# Mutating a minibinder against a CheY-like receiver domain

The target, a response regulator receiver domain from Phenylobacterium: MSPPLAEVPQLIAVIEDDRAVLDALEFALETQGYAVCAFEGGRQALSSGSIDEADCLVIDYAMPDIDGIALLQALRQRGLTCPAIIIASTPTPQCRKGAAALHAQLLEKPLMQDVLGERIRQVLAPR

The starting binder, 92 residues long: DEEEEEELSEEELRRQVEEMAEYLRANYDRMKRNYLRLAARRARASGRSPSESELEETFRRRFFPYSYAMALLMFLSGANAKRAKKLLRELV

The site spans the target's helical stretch from Ala20 to Gln32, the strand after it, and loops around Pro9, Thr90 and Met112. The binder meets it with two helices and nearby loops. All structures and effects here come from computation, not experiment.

Each variant is built on and compared with the best design so far, initially the starting binder. Mutations always refer to the binder.

## Asp1His and Leu73Tyr

Asp1 grazes target Thr92, and Leu73, in helix 2, rests on target Leu25. What do histidine and tyrosine do here?

Result: Predicted binding is weaker. His1 has no lasting contact, Tyr73 reaches target Glu16, Val21 and Lys109, and the binder shifts. The ring may fit poorly in leucine's place.

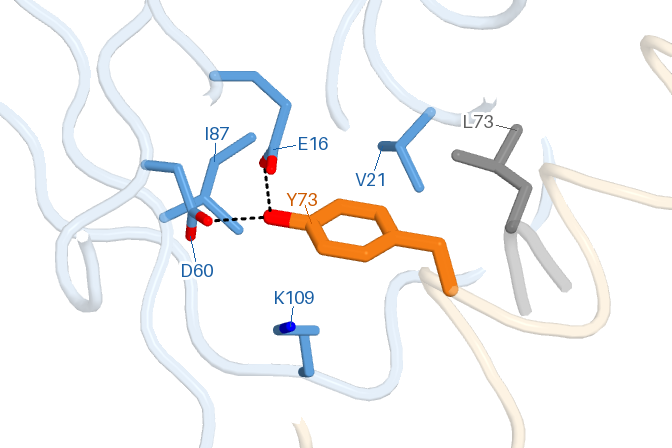
Leu73Tyr with target Glu16, Val21 and Lys109, the old binder overlaid on the new placement (old side chain gray, new orange, target blue). Dashes in these pictures mark polar contacts in a single prediction; only those that persist from model to model count as bonds in the text.

## Tyr23Ile and Asn34Ser

In helix 1, Tyr23 lies against target Gln113 and Asp114, while Asn34 hydrogen-bonds to the backbone of target Thr31. How do smaller side chains fare?

Result: The variant is predicted to bind much more weakly, with no reliable placement. Both replacements may be too short to reach their partners.

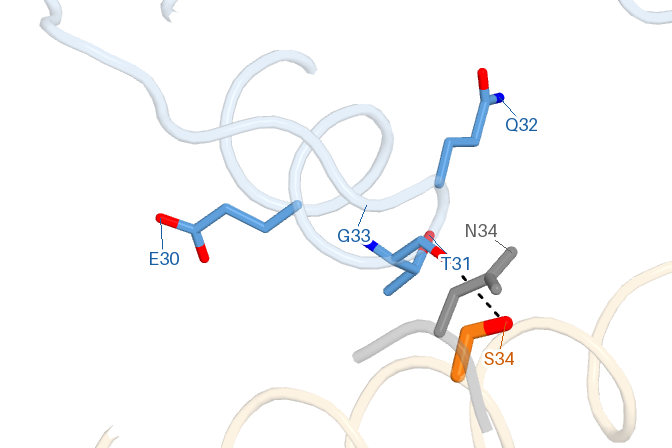
Asn34Ser with target Thr31, Gln32 and Gly33.

## Glu5Asp and Phe59His

Glu5, in the opening loop, has no lasting contact, and Phe59, in helix 2, touches target Phe27. What follows from these substitutions?

Result: Predicted binding is far weaker, and the binding mode is uncertain. Polar histidine may substitute poorly in an aromatic cluster.

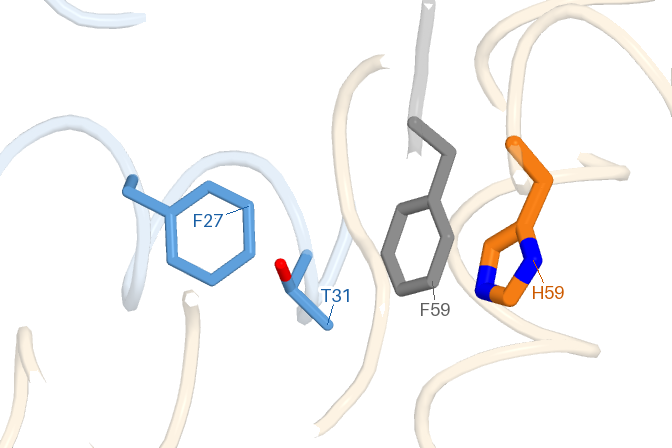
Phe59His with target Phe27 and Thr31.

## Tyr23Lys and Phe63Met

Tyr23 meets the target's Gln113 loop, and Phe63, in helix 2, meets target Phe27. What if flexible chains replace both rings?

Result: Much weaker binding is predicted, without a dependable complex. Lysine could in principle pair with target Asp114, but lost ring surface may matter more.

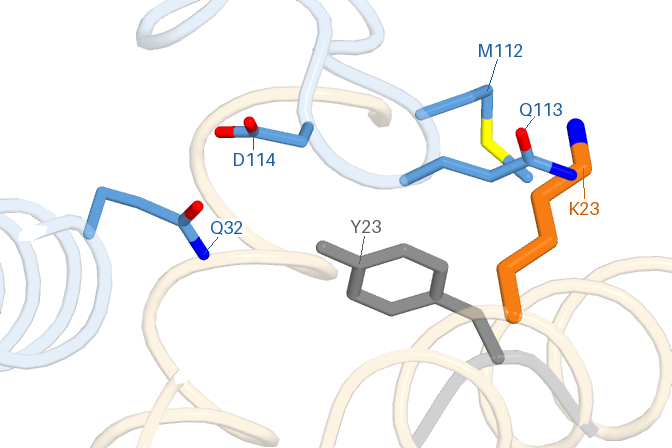
Tyr23Lys, overlaid on the earlier complex, with target Gln113 and Asp114.

## Asp1Ser, Tyr23Arg and Leu76Trp

Asp1 and Tyr23 change alongside Leu76, a loop residue nestled among target Val21, Leu25, Ile87, Lys109 and Leu111. What is the effect?

Result: Predicted binding is far weaker, with no trustworthy arrangement. Tryptophan may overfill that hollow, though losing Tyr23 could suffice.

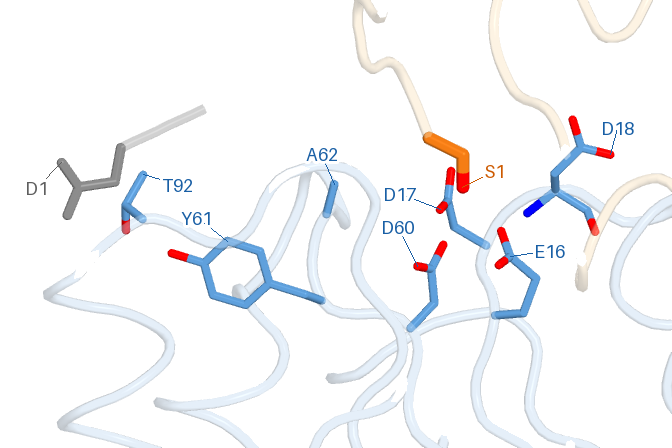
Asp1Ser, overlaid on the earlier complex, with target Asp17, Asp60 and Thr92.

## Glu3Ala and Tyr23His

Loop residue Glu3 forms a salt bridge with target Lys109 but sits near like-charged target Asp60. What happens when it loses its charge and Tyr23 becomes histidine?

Result: The variant is predicted to bind far more weakly. Neither new residue holds a contact, and binder Glu19, Met20 and Arg30 also lose interactions, suggesting that helix 1 loosens.

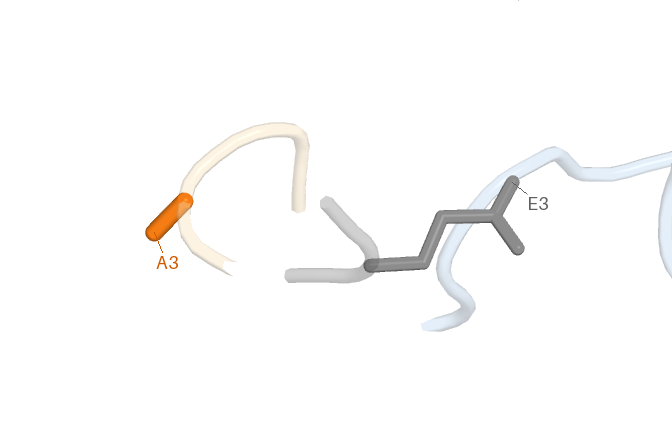
Glu3Ala, the old binder overlaid on the new placement, with no target residue near enough to draw.

## Glu3Arg and Tyr23Leu

Here Glu3, the partner of target Lys109, reverses charge, and Tyr23, beside target Asp114, becomes aliphatic. How does binding respond?

Result: Predicted binding is much weaker. Arg3 rests on target Thr90 with no salt bridge, and Leu23 only brushes the loop. Binder Met74 loses its backbone hydrogen bond to target Leu111. Leucine probably covers this polar edge poorly.

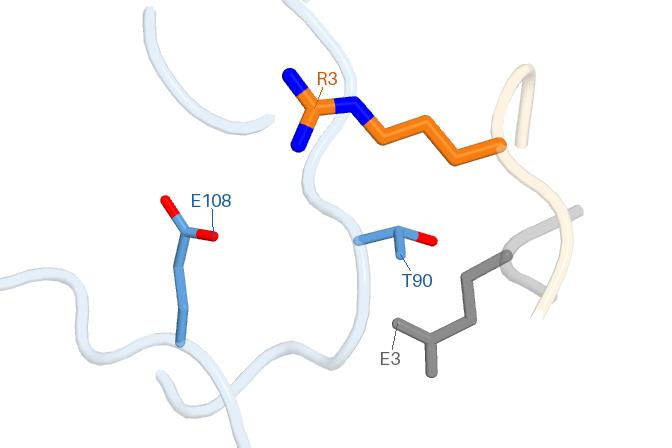
Glu3Arg with target Thr90 and Glu108, the old binder overlaid on the new placement.

## Arg41Tyr and Arg62Met

Arg41, in helix 1, lies on target Val8 and Pro9. Arg62, in helix 2, touches target Phe27 and pairs with target Glu30. What does replacing both charges do?

Result: Far weaker binding is predicted. Tyr41 keeps its neighbors and hydrogen-bonds to the backbone of target Glu7. Met62 still touches Phe27 but cannot form the salt bridge, the likelier cost.

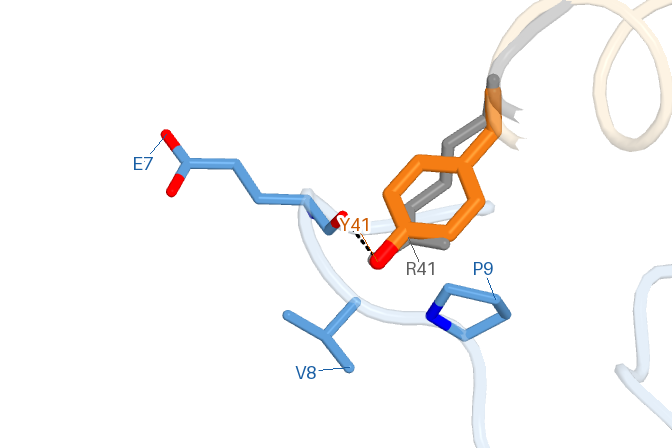
Arg41Tyr with target Glu7, Val8 and Pro9.

## Arg41Tyr and Leu76Pro

Arg41, on target Val8 and Pro9, again becomes tyrosine, while Leu76, in the hollow by target Leu25, becomes proline. How does this pairing fare?

Result: Predicted binding is stronger, and both mutations are carried forward. Tyr41 stays on Val8 and Pro9, plausible partners for a ring. Pro76 only skims target Ser89 and Lys109, and the backbone hydrogen bond to target Leu111 passes from binder Met74 to Leu73. Proline may reshape the loop favorably, but neither mutation is tested alone.

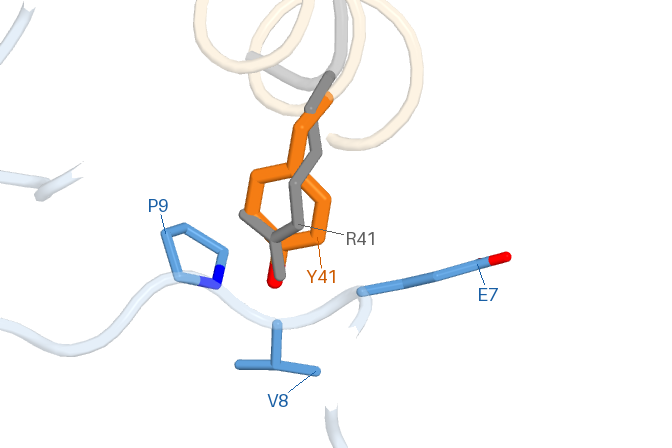
Arg41Tyr beside target Glu7, Val8 and Pro9.

## Arg42Ile, Phe63Asp and Leu73Pro

Arg42, in helix 1, pairs with target Glu30, and Phe63 touches target Phe27. Leu73 covers target Ala24 and Leu25 and bonds to the Leu111 backbone. What if all three change?

Result: The variant is predicted to bind much more weakly and cannot be placed reliably. Each change is suspect: isoleucine removes a salt bridge, aspartate puts charge against a ring, and proline lacks a backbone NH.

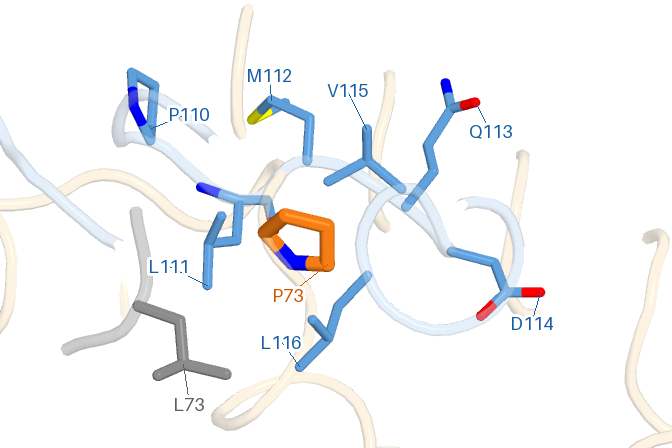
Leu73Pro, overlaid on the earlier complex, with target Pro110, Leu111 and Met112.

## Arg30Met, Leu38Ser and Leu72Val

In helix 1, Arg30 hydrogen-bonds to target Gln32, and Leu38 sits among target Pro9, Glu30, Tyr34 and Ala35. Leu72, in helix 2, covers target Ala20 and Val21. What do these replacements bring?

Result: Predicted binding is far weaker. Met30 has no lasting contact, while Ser38 and Val72 only graze the target, probably leaving nonpolar surface uncovered.

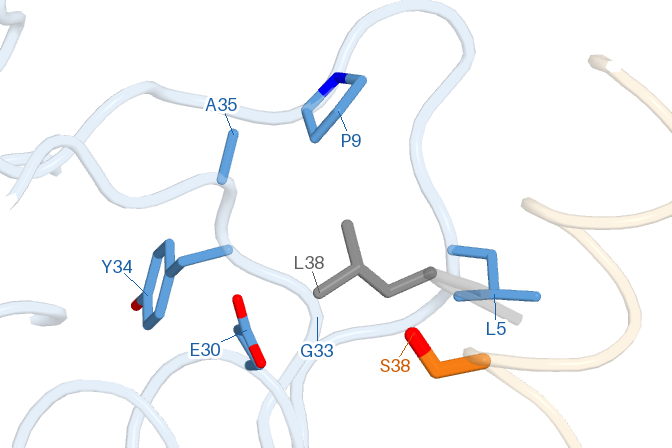
Leu38Ser with target Pro9, Glu30, Tyr34 and Ala35.

## Met20Tyr, Ala39Met and Tyr66Gly

In helix 1, Met20 touches target Met112 and Ala39 has no lasting contact. Tyr66, in helix 2, covers target Ala24, Phe27 and Ala28. What comes of this redistribution of bulk?

Result: The variant is predicted to bind more tightly, and all three mutations are kept. Tyr20 holds no contact, Met39 brushes target Glu30, and Gly66 brushes Phe27. Binder Met70 now settles on Phe27 and Ala69 on Ala24, while Phe59 and Phe63 ease off Phe27. Removing the ring may let helix 2 sit closer, though the credit cannot be assigned.

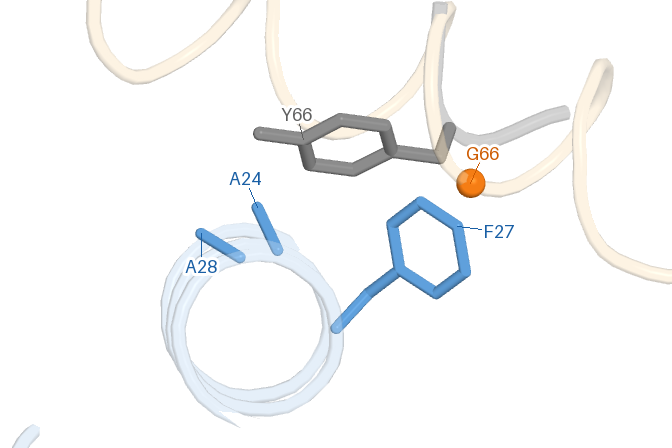
Tyr66Gly with target Ala24, Phe27 and Ala28.

## Glu5Trp and Leu72Lys

Glu5 has no lasting contact, and Leu72 rests on target Ala20. How do tryptophan and lysine compare?

Result: Predicted binding is weaker. Trp5 finds no partner, Lys72 only skims target Asp18 and Ala20, and binder Met70 slides from target Phe27 and Ala28 to Ala24. Charge probably suits this nonpolar spot poorly.

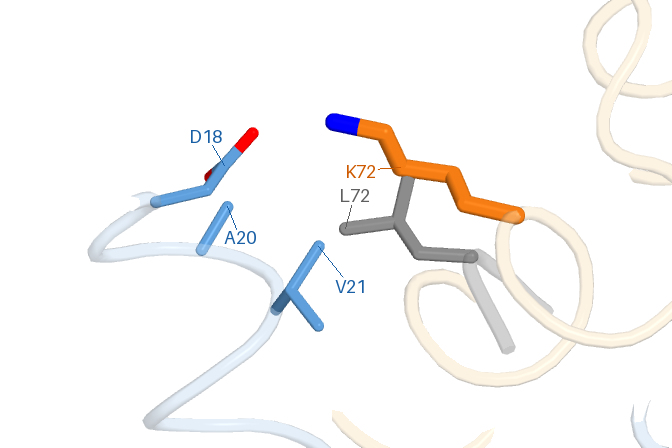
Leu72Lys with target Asp18, Ala20 and Val21.

## Tyr23Trp, Arg37Pro and Met70Tyr

Tyr23 touches target Asp114, Arg37 in helix 1 has no lasting contact, and Met70 covers target Phe27 and Ala28. What do two larger rings and a proline do?

Result: Weaker binding is predicted. Trp23 touches target Gln113 and Asp114, and Tyr70 trades Phe27 for a hydrogen bond to the Gln113 backbone. That trade may be unfavorable, or Pro37, still without a partner, may strain its helix.

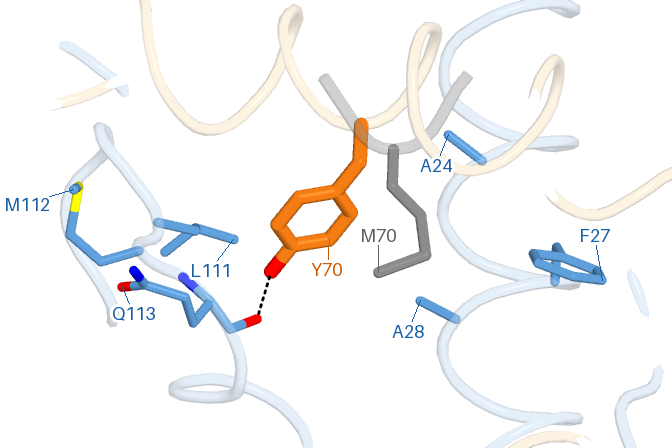
Met70Tyr with target Phe27, Ala28 and Gln113.

## Phe59Met and Leu73Lys

Phe59 now only brushes target Phe27 and Thr31, while Leu73 covers target Ala24 and Leu25. What happens with methionine and lysine?

Result: The variant is predicted to bind far more weakly. Met59 lies against Phe27 and Thr31, and Lys73 forms salt bridges with target Glu16 and Asp60, but also nears like-charged target Lys109. The binder shifts, and its Met70 and Leu72 lose contacts. The ion pairs apparently cannot repay the disrupted nonpolar fit.

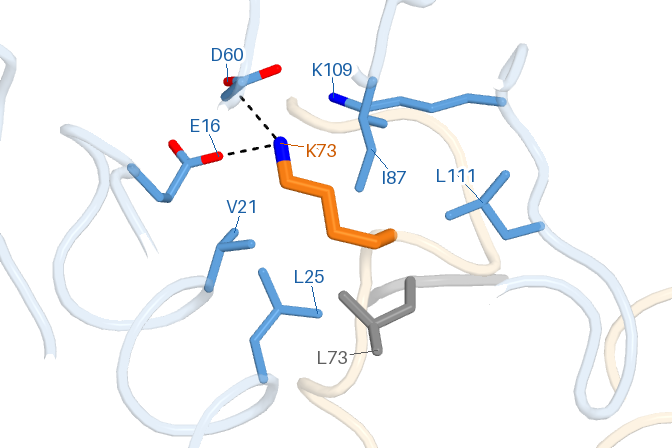
Leu73Lys with target Glu16, Asp60 and Lys109.

## Ser67Phe and Ala69Tyr

In helix 2, Ser67 grazes target Phe27 and Ala69 sits on target Ala24. What is the effect of enlarging both?

Result: Predicted binding is weaker. Phe67 finds no lasting partner, and Tyr69 meets target Ala20 instead. Binder Met70 leaves Phe27 and Pro76 leaves target Pro110, suggesting that the bulk disturbs a close fit.

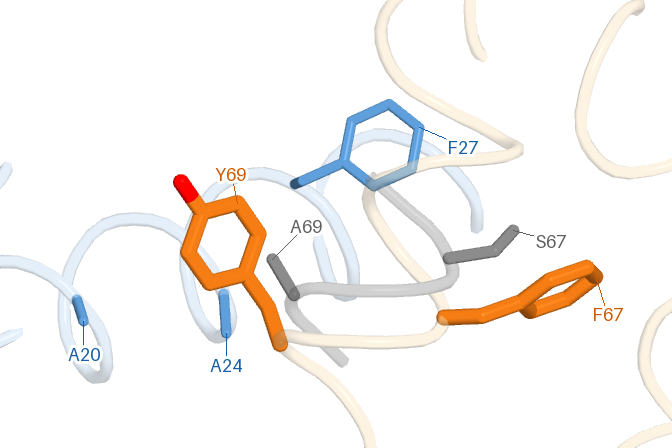
Ala69Tyr and Ser67Phe with target Ala20, Ala24 and Phe27.

## Met31Phe and Phe59Ala

Met31, in helix 1, rests on target Thr31, and Phe59 lightly touches target Phe27 and Thr31. What if one gains a ring and the other loses one?

Result: Much weaker binding is predicted. Phe31 keeps the Thr31 contact and Ala59 has none. These small changes do not explain the drop; Phe59 may support the binder's own fold.

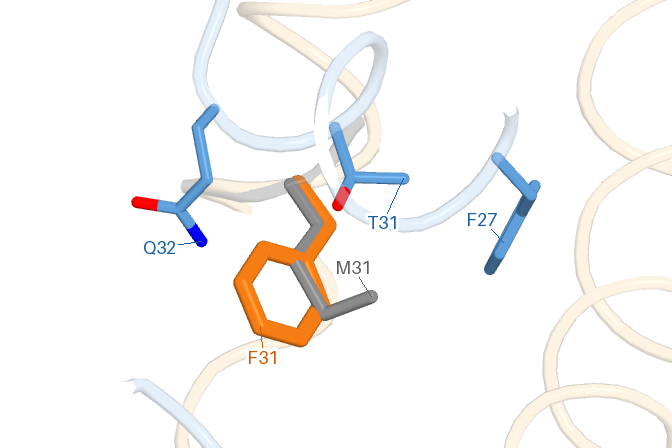
Met31Phe with target Phe27, Thr31 and Gln32.

## Arg30Asp and Leu38His

Arg30 now skims target Thr31, Gln32 and Asp114, while Leu38 fills the patch by target Pro9 and Ala35. How do aspartate and histidine fare?

Result: Predicted binding is far weaker. Asp30 only grazes Thr31, and His38 touches leucine's former partners loosely. Poorer nonpolar packing is a likely cause, although position 30 changes in both variants that alter Leu38.

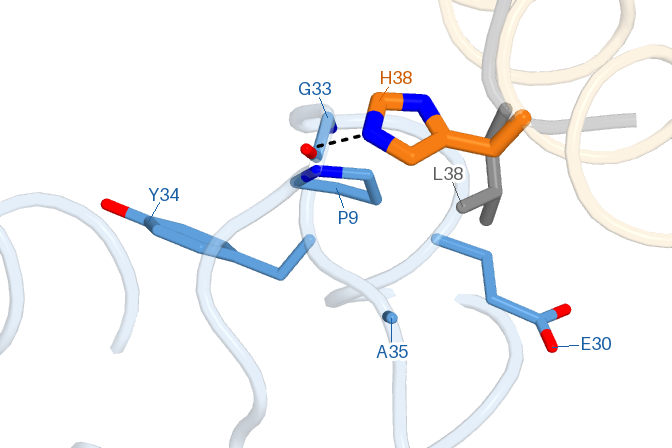
Leu38His with target Pro9, Glu30, Tyr34 and Ala35.

## The best design and what the target wants

The best design carries Met20Tyr, Ala39Met, Arg41Tyr, Tyr66Gly and Leu76Pro. It is predicted to bind far more tightly than the starting binder, with a confidently modelled interface.

Its sequence: DEEEEEELSEEELRRQVEEYAEYLRANYDRMKRNYLRLMAYRARASGRSPSESELEETFRRRFFPGSYAMALLMFPSGANAKRAKKLLRELV

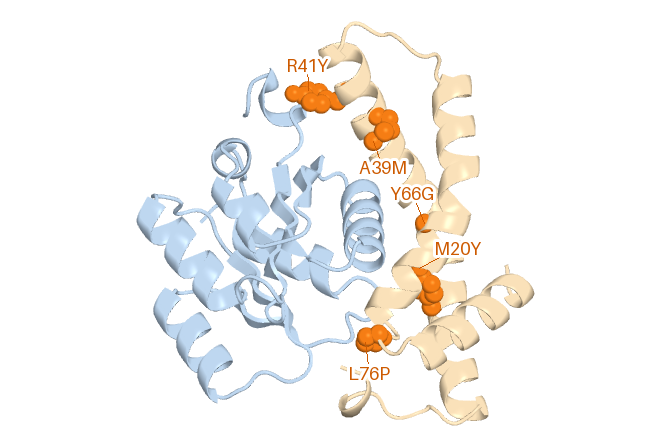
The final complex, with the target pale blue, the binder pale orange and the mutated side chains as orange spheres.

Because mutations come in groups, preferences at single positions are inferences. On helix 2, the predictions favor a close nonpolar fit: small Ala69 on target Ala24, Met70 on target Phe27 and Ala28, Leu72 on target Ala20, and Leu73 on target Ala24 and Leu25, its backbone bonded to target Leu111. Glycine at 66 and proline at 76 accompany this fit, and Met74 meets target Met112.

On helix 1, they favor Tyr23 against target Asp114, Met31 and hydrogen-bonding Asn34 at target Thr31, and Leu38 and Tyr41 around target Pro9. Target Glu30 is best met with positive charge, supplied by binder Arg42 and Arg62.

The predictions disfavor charge at binder positions 72 and 73, bulky rings at 69, 70 and 73, polar residues at 38, and replacing Tyr23, Phe59 or the arginines paired with target Glu30. New hydrogen bonds or salt bridges do not rescue variants that disturb the nonpolar fit.